# Eighteen-Odd Residues of Contact

Target, a C2 domain-containing protein from Macrostomum lignano: RNAVKSRALGQLDPALYLNEDAEEHYEQGPGHVGRLWFVLRYTQDTEQLTVWVRKARNLRPRLDSTSSNSGAAGDYCIRLALENDDRRVLTTSVKRRTSNPNFDEKFCFQVPSSCLESQAIRLTALQIDRQKRQKAIGHVTYPLRELLSLDKDCRLYRDLDSEAE

Starting design, a 90-residue minibinder: SIFYEDEIELNGEKYDLYLRIDKLEDGNYKALAIGENDEKIYLIDIDITPDMIVPTSGGKISDDDDEEEFIKVLNGLFQYAKEIIKILLQ

Here is the predicted structure of the unmutated complex.
């Protein structure tokens, strides 16, 4: 493993990184279906996982909904569940007619510390159609072992992984 | 893997930069950039193709909730890493 340290590279122009708002105007890769901001915290004493679902941006509606208008937005919510646990499913409120919903909702799961090594939280962005059917747009899966021994808020954003359809 | 280290300044504070670039089986690359000091750790994952270098995830581990700092530091960390990636993978 080679480490390269260079004084010349430390002379990069600061203006390269001061003029962009990553939360509103970020570079998108091909196939981008949205970005989700959330905060995770595991409290060892109470064995509680706290999930603060903050917002999503640039959510892309599924093709089998009306997708002809890039500014026209569907109705969206975020579903939260621990992987392989269909009994504890939590859902944000539905935010209507926006591809950039602000949720600002907090949720709590009881997760024994012995389970952290093998558990993950899954956050799924759902589009709600006019018949109230839910269509998954994309998801994030976060392994809970990464919260071991942190004892701090883990403030995150993630590009949503697209659904196969 | 290519590893790069530096001391950088982001949003008026000093950070140690650690950058790791991995080549994938399809010939593309992924990078992990970490900016840390005694109080805070910032991380960002970067996808690298011949056409694009884009962030796909980011995070901050700290006791404070300064949202403006979160935005500025993660964006700065990405832009700094992007320029280094361009030089190292040219």
């Amino acid at each position: 493993r080679n480490a390269v340290k260079s004084r010349a590279l430390g002379q990069l122009d600061p203006a390269l990184y001061l003029n962009e708002d990553a939360e509103e105007h970020y570079e998108q890769g091909p196939g981008h279906v949205g970005r989700l901001w959330f905060v995770l915290r595991y409290t060892q004493d109470t064995e509680q996982l706290t999930v603060w679902v903050r917002k999503a941006r640039n959510l892309r509606p599924r093709l089998d909904s009306t997708s002809s208008n890039s500014g026209a937005a569907g109705d969206y919510c975020i579903r939260l569940a621990l992987e392989n646990d269909d009994r504890r499913v939590l859902t944000t409120s539905v935010k209507r007619r926006t591809s950039n919903p602000n949720f600002d909702e907090k949720f709590c799961f009881q997760v024994p510390s012995s389970c952290l090594e093998s558990q993950a939280i899954r956050l799924t962005a759902l589009q709600i159609d006019r018949q109230k059917r839910q269509k998954a747009i994309g998801h994030v899966t976060y392994p809970l072992r990464e919260l071991l021994s942190l004892d701090k808020d883990c403030r995150l954003y993630r590009d949503l992984d697209s659904e196969a359809e | 893997s290519i590893f790069y280290e530096d001391e950088i300044e982001l949003n008026g504070e000093k950070y140690d930069l650690y950058l790791r670039i991995d080549k994938l089986e399809d010939g593309n690359y992924k990078a992990l950039a970490i900016g840390e000091n005694d109080e805070k750790i910032y991380l960002i994952d970067i996808d690298i193709t011949p056409d694009m270098i884009v962030p796909t995830s980011g995070g901050k581990i700290s006791d404070d909730d300064d949202e403006e700092e979160f935005i500025k530091v993660l964006n700065g960390l990405f832009q700094y890493a992007k320029e280094i990636i361009k030089i190292l993978l040219q």

At the site, the binder's fifth strand pairs with a target strand running from Arg155 to Asp159. The binder's helix lies across target Tyr157 and continues toward target Glu27, Leu12 and Leu9. All structures and binding outcomes here are computed by a model, not measured. Each trial starts from the best design so far, and edits always refer to the binder.

## The helix and the paired strand

Q: Trial 1 makes Leu10Gln, Ile53Val, Phe78Val and Lys82Glu. Leu10 has no steady contact, Ile53 and Phe78 graze target Glu27, and Lys82 forms a salt bridge with it. What happens?

A: Predicted binding is greatly reduced, with no reliable pose. Glu82 may repel target Glu27, while the other edits could loosen the binder's core.

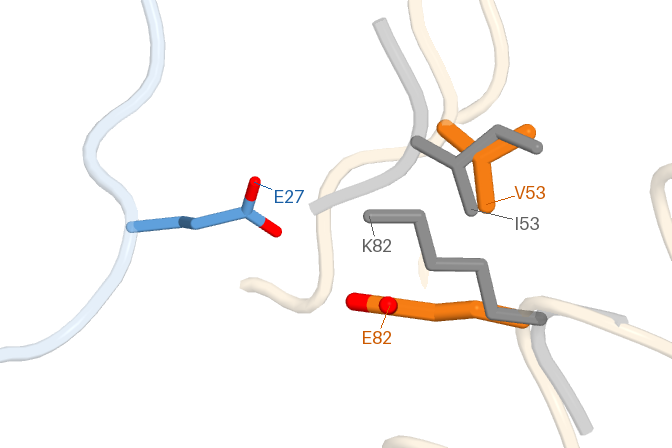
Lys82Glu and Ile53Val by target Glu27, with old side chains gray, new ones orange and target residues blue. In every panel, a dashed line is a polar contact in that particular model; the description keeps to bonds found in a majority of the models.

Q: Asp65 forms a salt bridge with target Arg155, and Glu83 rests on target Leu12. How does trial 2, Asp65Ser and Glu83Phe, fare?

A: Predicted binding is essentially unchanged. Ser65 reaches target Arg155 through a backbone hydrogen bond, and Phe83 still meets target Leu12. Neither original charge seems essential.

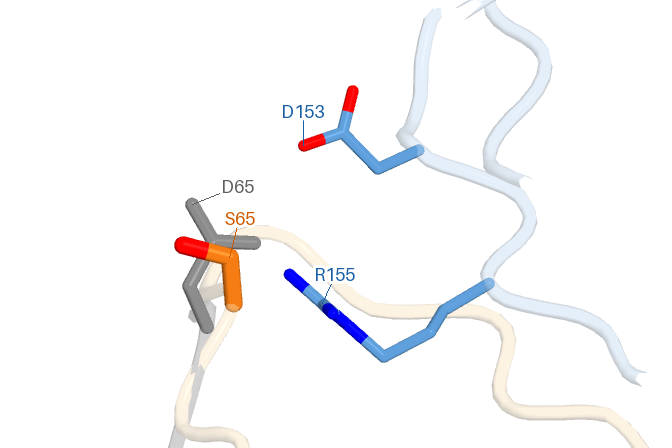
Asp65Ser with target Asp153 and Arg155.

Q: Trial 3 makes Gly59Val and Lys60Glu. Gly59 skims target Arg155 and Leu156, and Lys60 pairs backbones with target Arg155. What follows?

A: Predicted binding is improved, and both edits are kept. Val59 packs against target Leu156, while Glu60 adds a salt bridge to target Arg155 without losing the pairing. Valine's preference for strands and the complementary charge could each help.

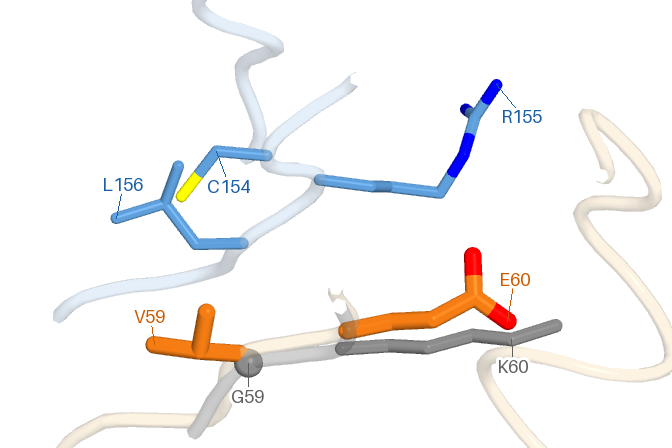
Lys60Glu and Gly59Val with target Cys154, Arg155 and Leu156.

## Around target Arg35 and Glu27

Q: What about Met52Phe, Pro55Leu, Lys72Leu and Asn75Val, in trial 4? Met52 touches target Gly29 and Pro30, Pro55's backbone bonds to target Arg35, Lys72 has no steady partner, and Asn75 meets target Glu20.

A: No dependable pose emerges, and predicted binding is sharply reduced. Extra hydrophobic bulk may suit this rather polar surface poorly.

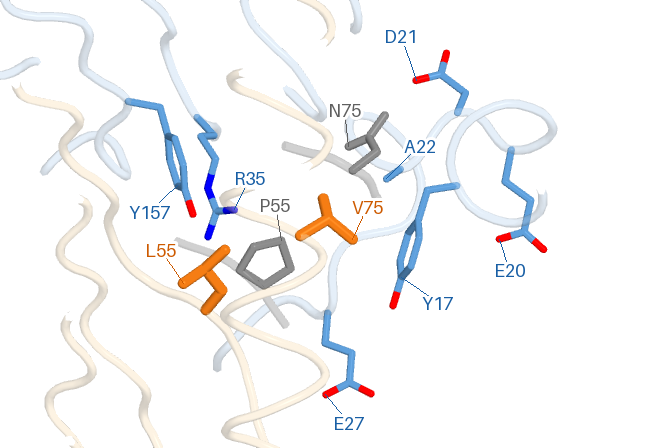
Pro55Leu and Asn75Val near target Glu20, Arg35 and Tyr157.

Q: Trial 5 combines Ile53Val, Gly58Arg, Tyr80Asp and Leu88Ala. Ile53 grazes target Glu27, Gly58 pairs with target Tyr157, Tyr80 covers target Leu12, and Leu88 lacks a steady contact. The result?

A: Predicted binding is heavily reduced, leaving the pose uncertain. Arg58 may crowd the strand pairing, and Asp80 would put a charge against a leucine.

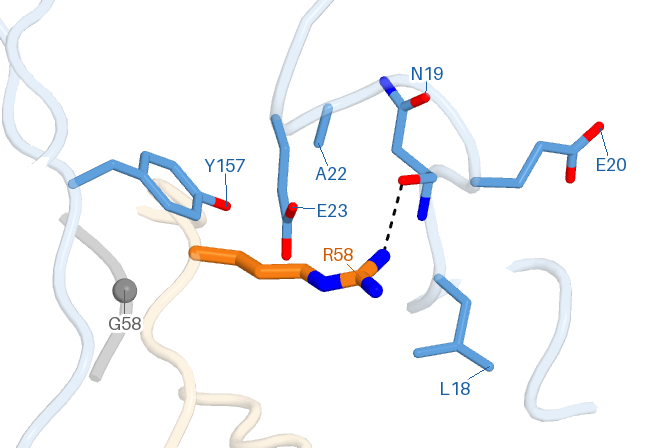
Gly58Arg near target Glu20, Glu23 and Tyr157.

Q: Phe3 brushes target Ala3 and Val4, while Ile53 and Phe78 brush target Glu27. What do Phe3Ile, Ile53Leu and Phe78Ile do in trial 6?

A: They leave predicted binding greatly reduced and the pose unresolved. Such faint contacts cannot explain this, so the binder's own packing may be disturbed.

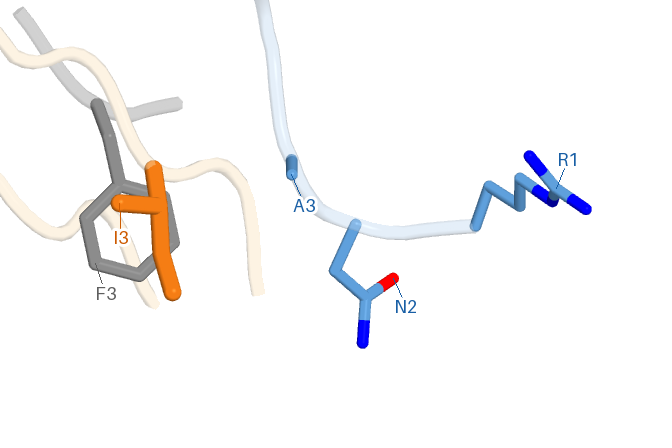
Phe3Ile beside target Arg1, Asn2 and Ala3.

Q: Trial 7 makes Pro55Asn, Ser57Gly and Gly76Ala. Pro55's backbone bonds to target Arg35, Ser57 lies against target Arg158, and Gly76 skims target Tyr17. How does it go?

A: Predicted binding is improved, and all three carry forward. Asn55 keeps the backbone bond and also packs and hydrogen-bonds with target Tyr157, a plausible source of the gain. Gly57 makes only faint contact. Ala76 has no steady partner but may stabilize the helix.

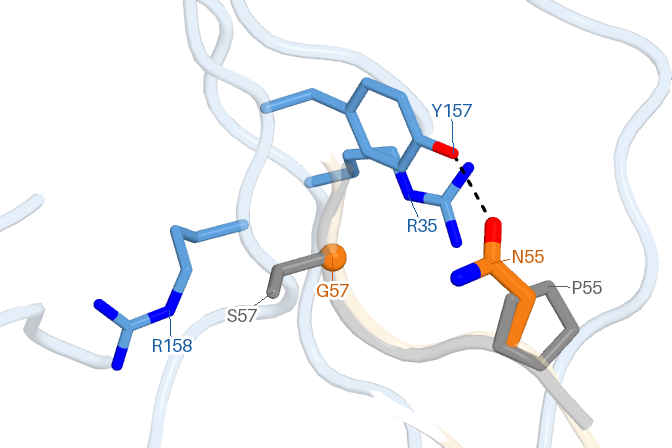
Pro55Asn and Ser57Gly with target Arg35, Tyr157 and Arg158.

## Along target Lys152 to Asp159

Q: Gly58 pairs with target Tyr157, Val59 touches target Leu156, Glu60 bridges to target Arg155, and Ile61 meets target Leu150 and Lys152. What comes of trial 8, with Gly58Val, Val59Ile, Glu60Met and Ile61Val?

A: Predicted binding is strongly reduced. Val58 packs against target Tyr157 and Ile59 reaches target Tyr142, but Met60 loses the salt bridge and Val61 loses target Leu150. Binder Phe70 also leaves target Tyr157. Together, the losses may outweigh the new packing.

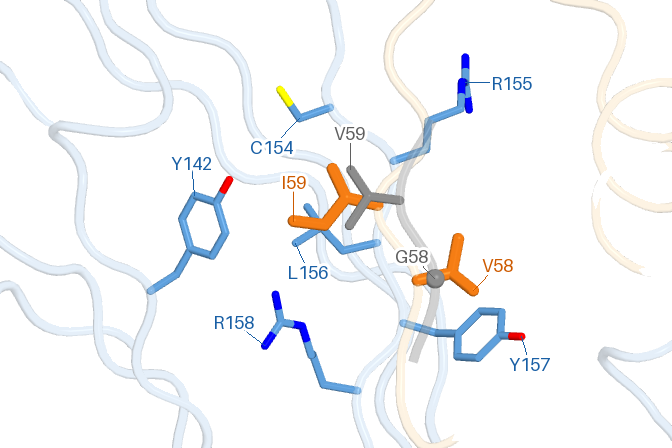
Val59Ile and Gly58Val with target Tyr142, Leu156 and Tyr157.

Q: Trial 9 makes Val54Thr and Ile71Asn, where Val54 touches target Gly29 and Ile71 touches target Glu23. Any effect?

A: Predicted binding stays about level. Thr54 only grazes target Gln28 and Gly29, while Asn71 keeps its contact. Both positions appear to tolerate polar side chains.

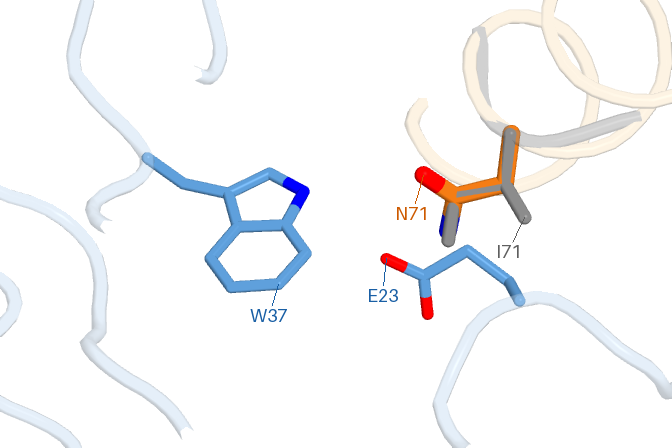
Ile71Asn with target Glu23 and Trp37.

Q: Asn55 bonds to target Arg35 and Tyr157, Thr56 pairs with target Asp159, and Phe70 covers target Arg155 and Tyr157. How does trial 10 do with Asn55Pro, Thr56Ile and Phe70Asp?

A: Predicted binding is greatly reduced, and no pose is trustworthy. Proline at 55 still allowed a pose earlier, so suspicion falls on the other edits, especially replacing an aromatic ring with a charge.

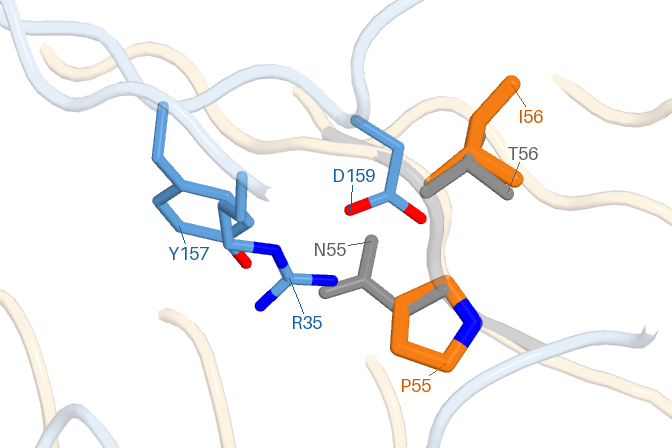
Thr56Ile and Asn55Pro with target Arg35, Tyr157 and Asp159.

Q: Trial 11 makes Glu39Gln, Thr56His, Gly58Phe and Ile61Leu. Glu39's backbone bonds to target Lys152, Thr56 and Gly58 pair with target Asp159 and Tyr157, and Ile61 meets target Leu150 and Lys152. What happens?

A: The model finds no convincing pose, and predicted binding is severely reduced. Two new rings may crowd the paired strands, though no edit is isolated.

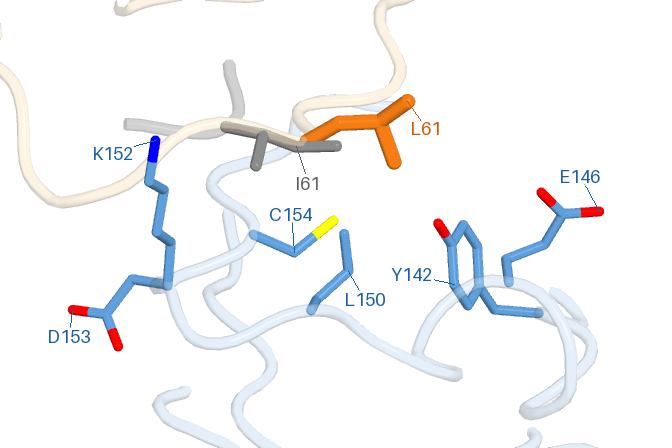
Ile61Leu near target Tyr142, Leu150 and Lys152.

Q: Gly58 pairs with target Tyr157, and Val59 rests on target Leu156. What do Gly58Pro and Val59Glu bring in trial 12?

A: Predicted binding is greatly reduced, without a reliable pose. Proline lacks the backbone NH used in strand pairing, and glutamate is probably a poor neighbour for leucine.

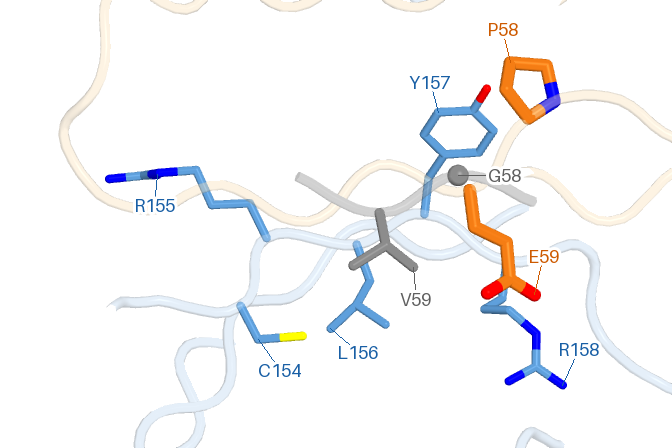
Val59Glu and Gly58Pro with target Leu156 and Tyr157.

Q: Trial 13 makes Thr56Val, Asp65Trp and Glu68Asn. Thr56 pairs with target Asp159, Asp65 now only grazes target Arg155, and Glu68 has no steady partner. The outcome?

A: Predicted binding is sharply reduced. The edited positions keep their contacts, yet the pose shifts, costing binder Glu60 its salt bridge and binder Ile61 its contact with target Leu150. The contacts do not reveal which edit causes this.

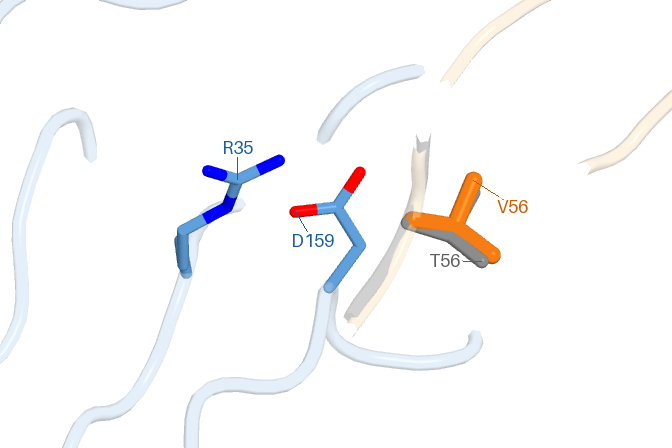
Thr56Val with target Arg35 and Asp159.

## Around target Arg155 and Tyr157

Q: Glu60 bridges to target Arg155, Asp65 grazes it, Glu67 bridges to target Arg54 and Arg155, and Leu74 touches target Tyr157. How does trial 14 fare with Glu60Arg, Asp65Ser, Glu67Asp and Leu74Ala?

A: Predicted binding is effectively unchanged. Arg60 keeps only the backbone pairing, Ser65 still grazes target Arg155, Asp67 retains both bridges, and Ala74 still reaches target Tyr157. The salt bridge at 60 looks dispensable, hinting that Val59 mattered more in trial 3.

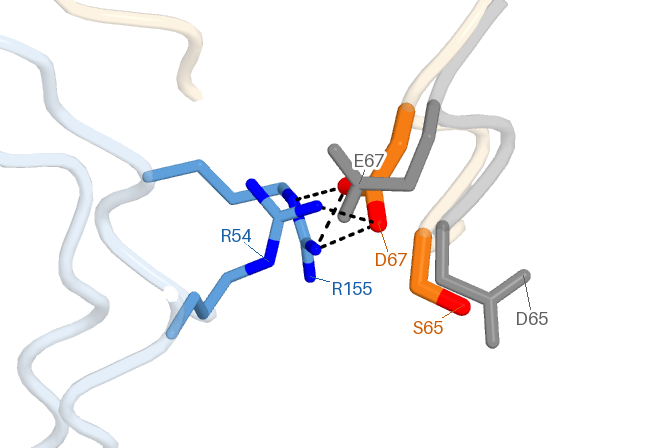
Glu67Asp and Asp65Ser with target Arg54 and Arg155.

Q: Trial 15 makes Phe3Leu, Thr56Arg, Gly58Val and Leu74Ala. Phe3 has no steady contact, Thr56 pairs with target Asp159, Gly58 pairs with target Tyr157, and Leu74 touches that tyrosine. What follows?

A: Predicted binding is improved, and all four are kept. Arg56 adds salt bridges to target Asp159 and Asp161, a likely contributor. Val58 packs against target Tyr157, Ala74 now only skims it, and Leu3 stays clear. Val58 also appeared in trial 8, so its value may depend on its neighbours, perhaps on room left by Ala74.

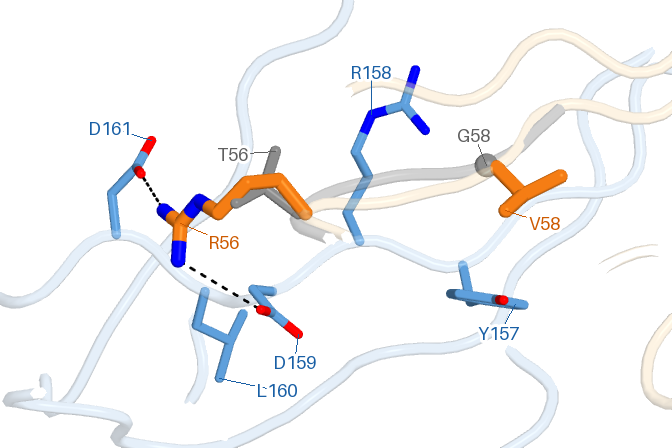
Thr56Arg and Gly58Val with target Tyr157, Asp159 and Asp161.

Q: Asp65 grazes target Arg155, and Glu67 now bridges to target Arg54 and Lys55. What about Asp65Ala and Glu67Arg, in trial 16?

A: Predicted binding is reduced. Both new residues merely brush target Arg155, and the bridges from 67 are gone. Since 65 has tolerated losing its charge, placing arginine against a positive patch is the likelier cause.

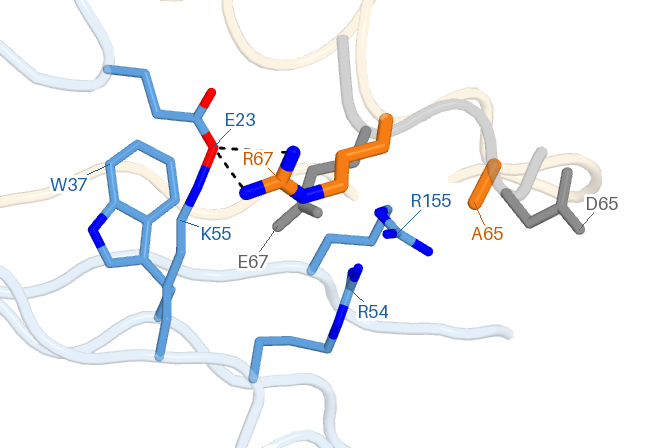
Glu67Arg and Asp65Ala near target Arg54, Lys55 and Arg155.

Q: Trial 17 makes Ser62Glu and Phe70Val. Ser62 pairs with target Asp153, and Phe70 nestles among target Trp37, Arg155, Leu156 and Tyr157. How does it go?

A: Predicted binding is greatly reduced, and the pose becomes unreliable. Valine probably underfills the ring's place, and Glu62 may repel target Asp153.

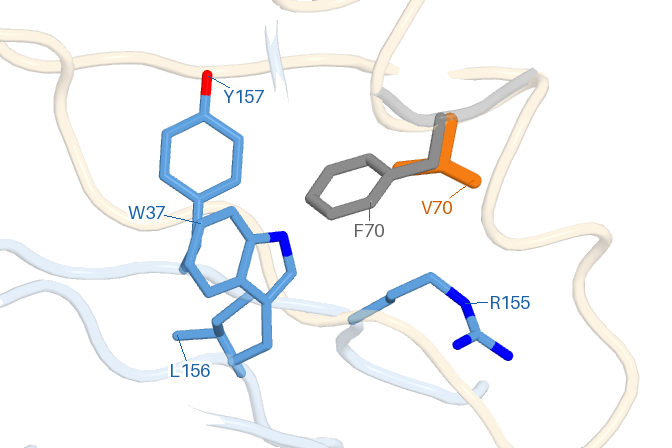
Phe70Val with target Trp37, Arg155, Leu156 and Tyr157.

Q: Val58 pairs and packs with target Tyr157, Asp65 grazes target Arg155, and Phe70 sits between target Trp37 and Tyr157. What do Val58Asp, Asp65Gly and Phe70Met do in trial 18?

A: Again no credible pose appears, with predicted binding heavily reduced. Aspartate suits strands poorly, and methionine may not replace a flat ring among aromatic neighbours.

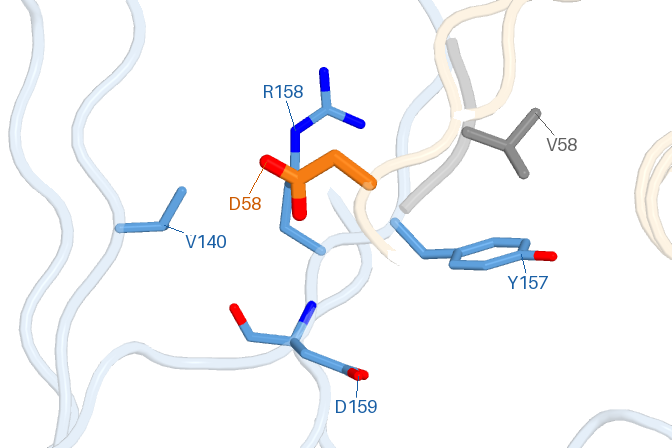
Val58Asp near target Val140, Tyr157, Arg158 and Asp159.

## The whole interface

The best design comes from trial 15 and also carries the edits of trials 3 and 7. Its predicted binding is greatly improved over the start, with a confidently modelled interface.

Final design: SILYEDEIELNGEKYDLYLRIDKLEDGNYKALAIGENDEKIYLIDIDITPDMIVNRGVVEISDDDDEEEFIKVANALFQYAKEIIKILLQ

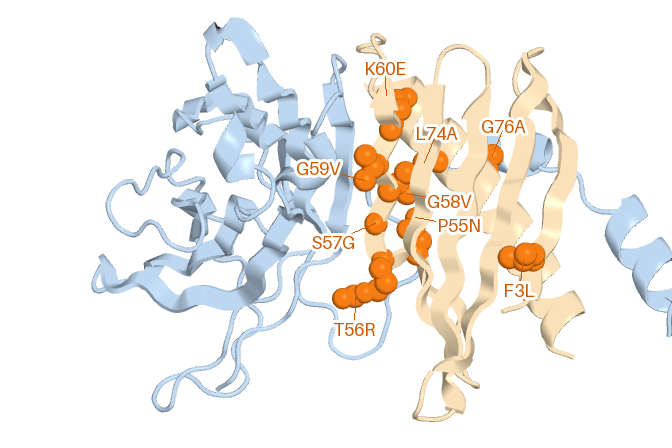
The final complex, with the target pale blue, the binder pale orange and changed side chains as orange spheres.

The predictions favor a binder strand that pairs through positions 56, 58, 60 and 62 with target Asp159, Tyr157, Arg155 and Asp153. Along it, they favor asparagine at 55 to bond with target Tyr157, arginine at 56 for the target's aspartates, valine at 58 alongside alanine at 74, and hydrophobic Val59 and Ile61 against target Leu156 and Leu150.

On the binder's helix, they favor Phe70 among the target's aromatics, an acid at 67 facing target Arg54, Tyr80 over target Leu12, and Lys82 opposite target Glu27. Positions 54, 71 and 83, and the side chain at 60, look more forgiving.

Most edits came in groups, so the warnings are inferences. The predictions argue against proline, charge or large rings at 58, an acid at 59, a positive charge at 67, replacing Phe70, and disturbing Ile53 and Phe78, which may support the binder's fold.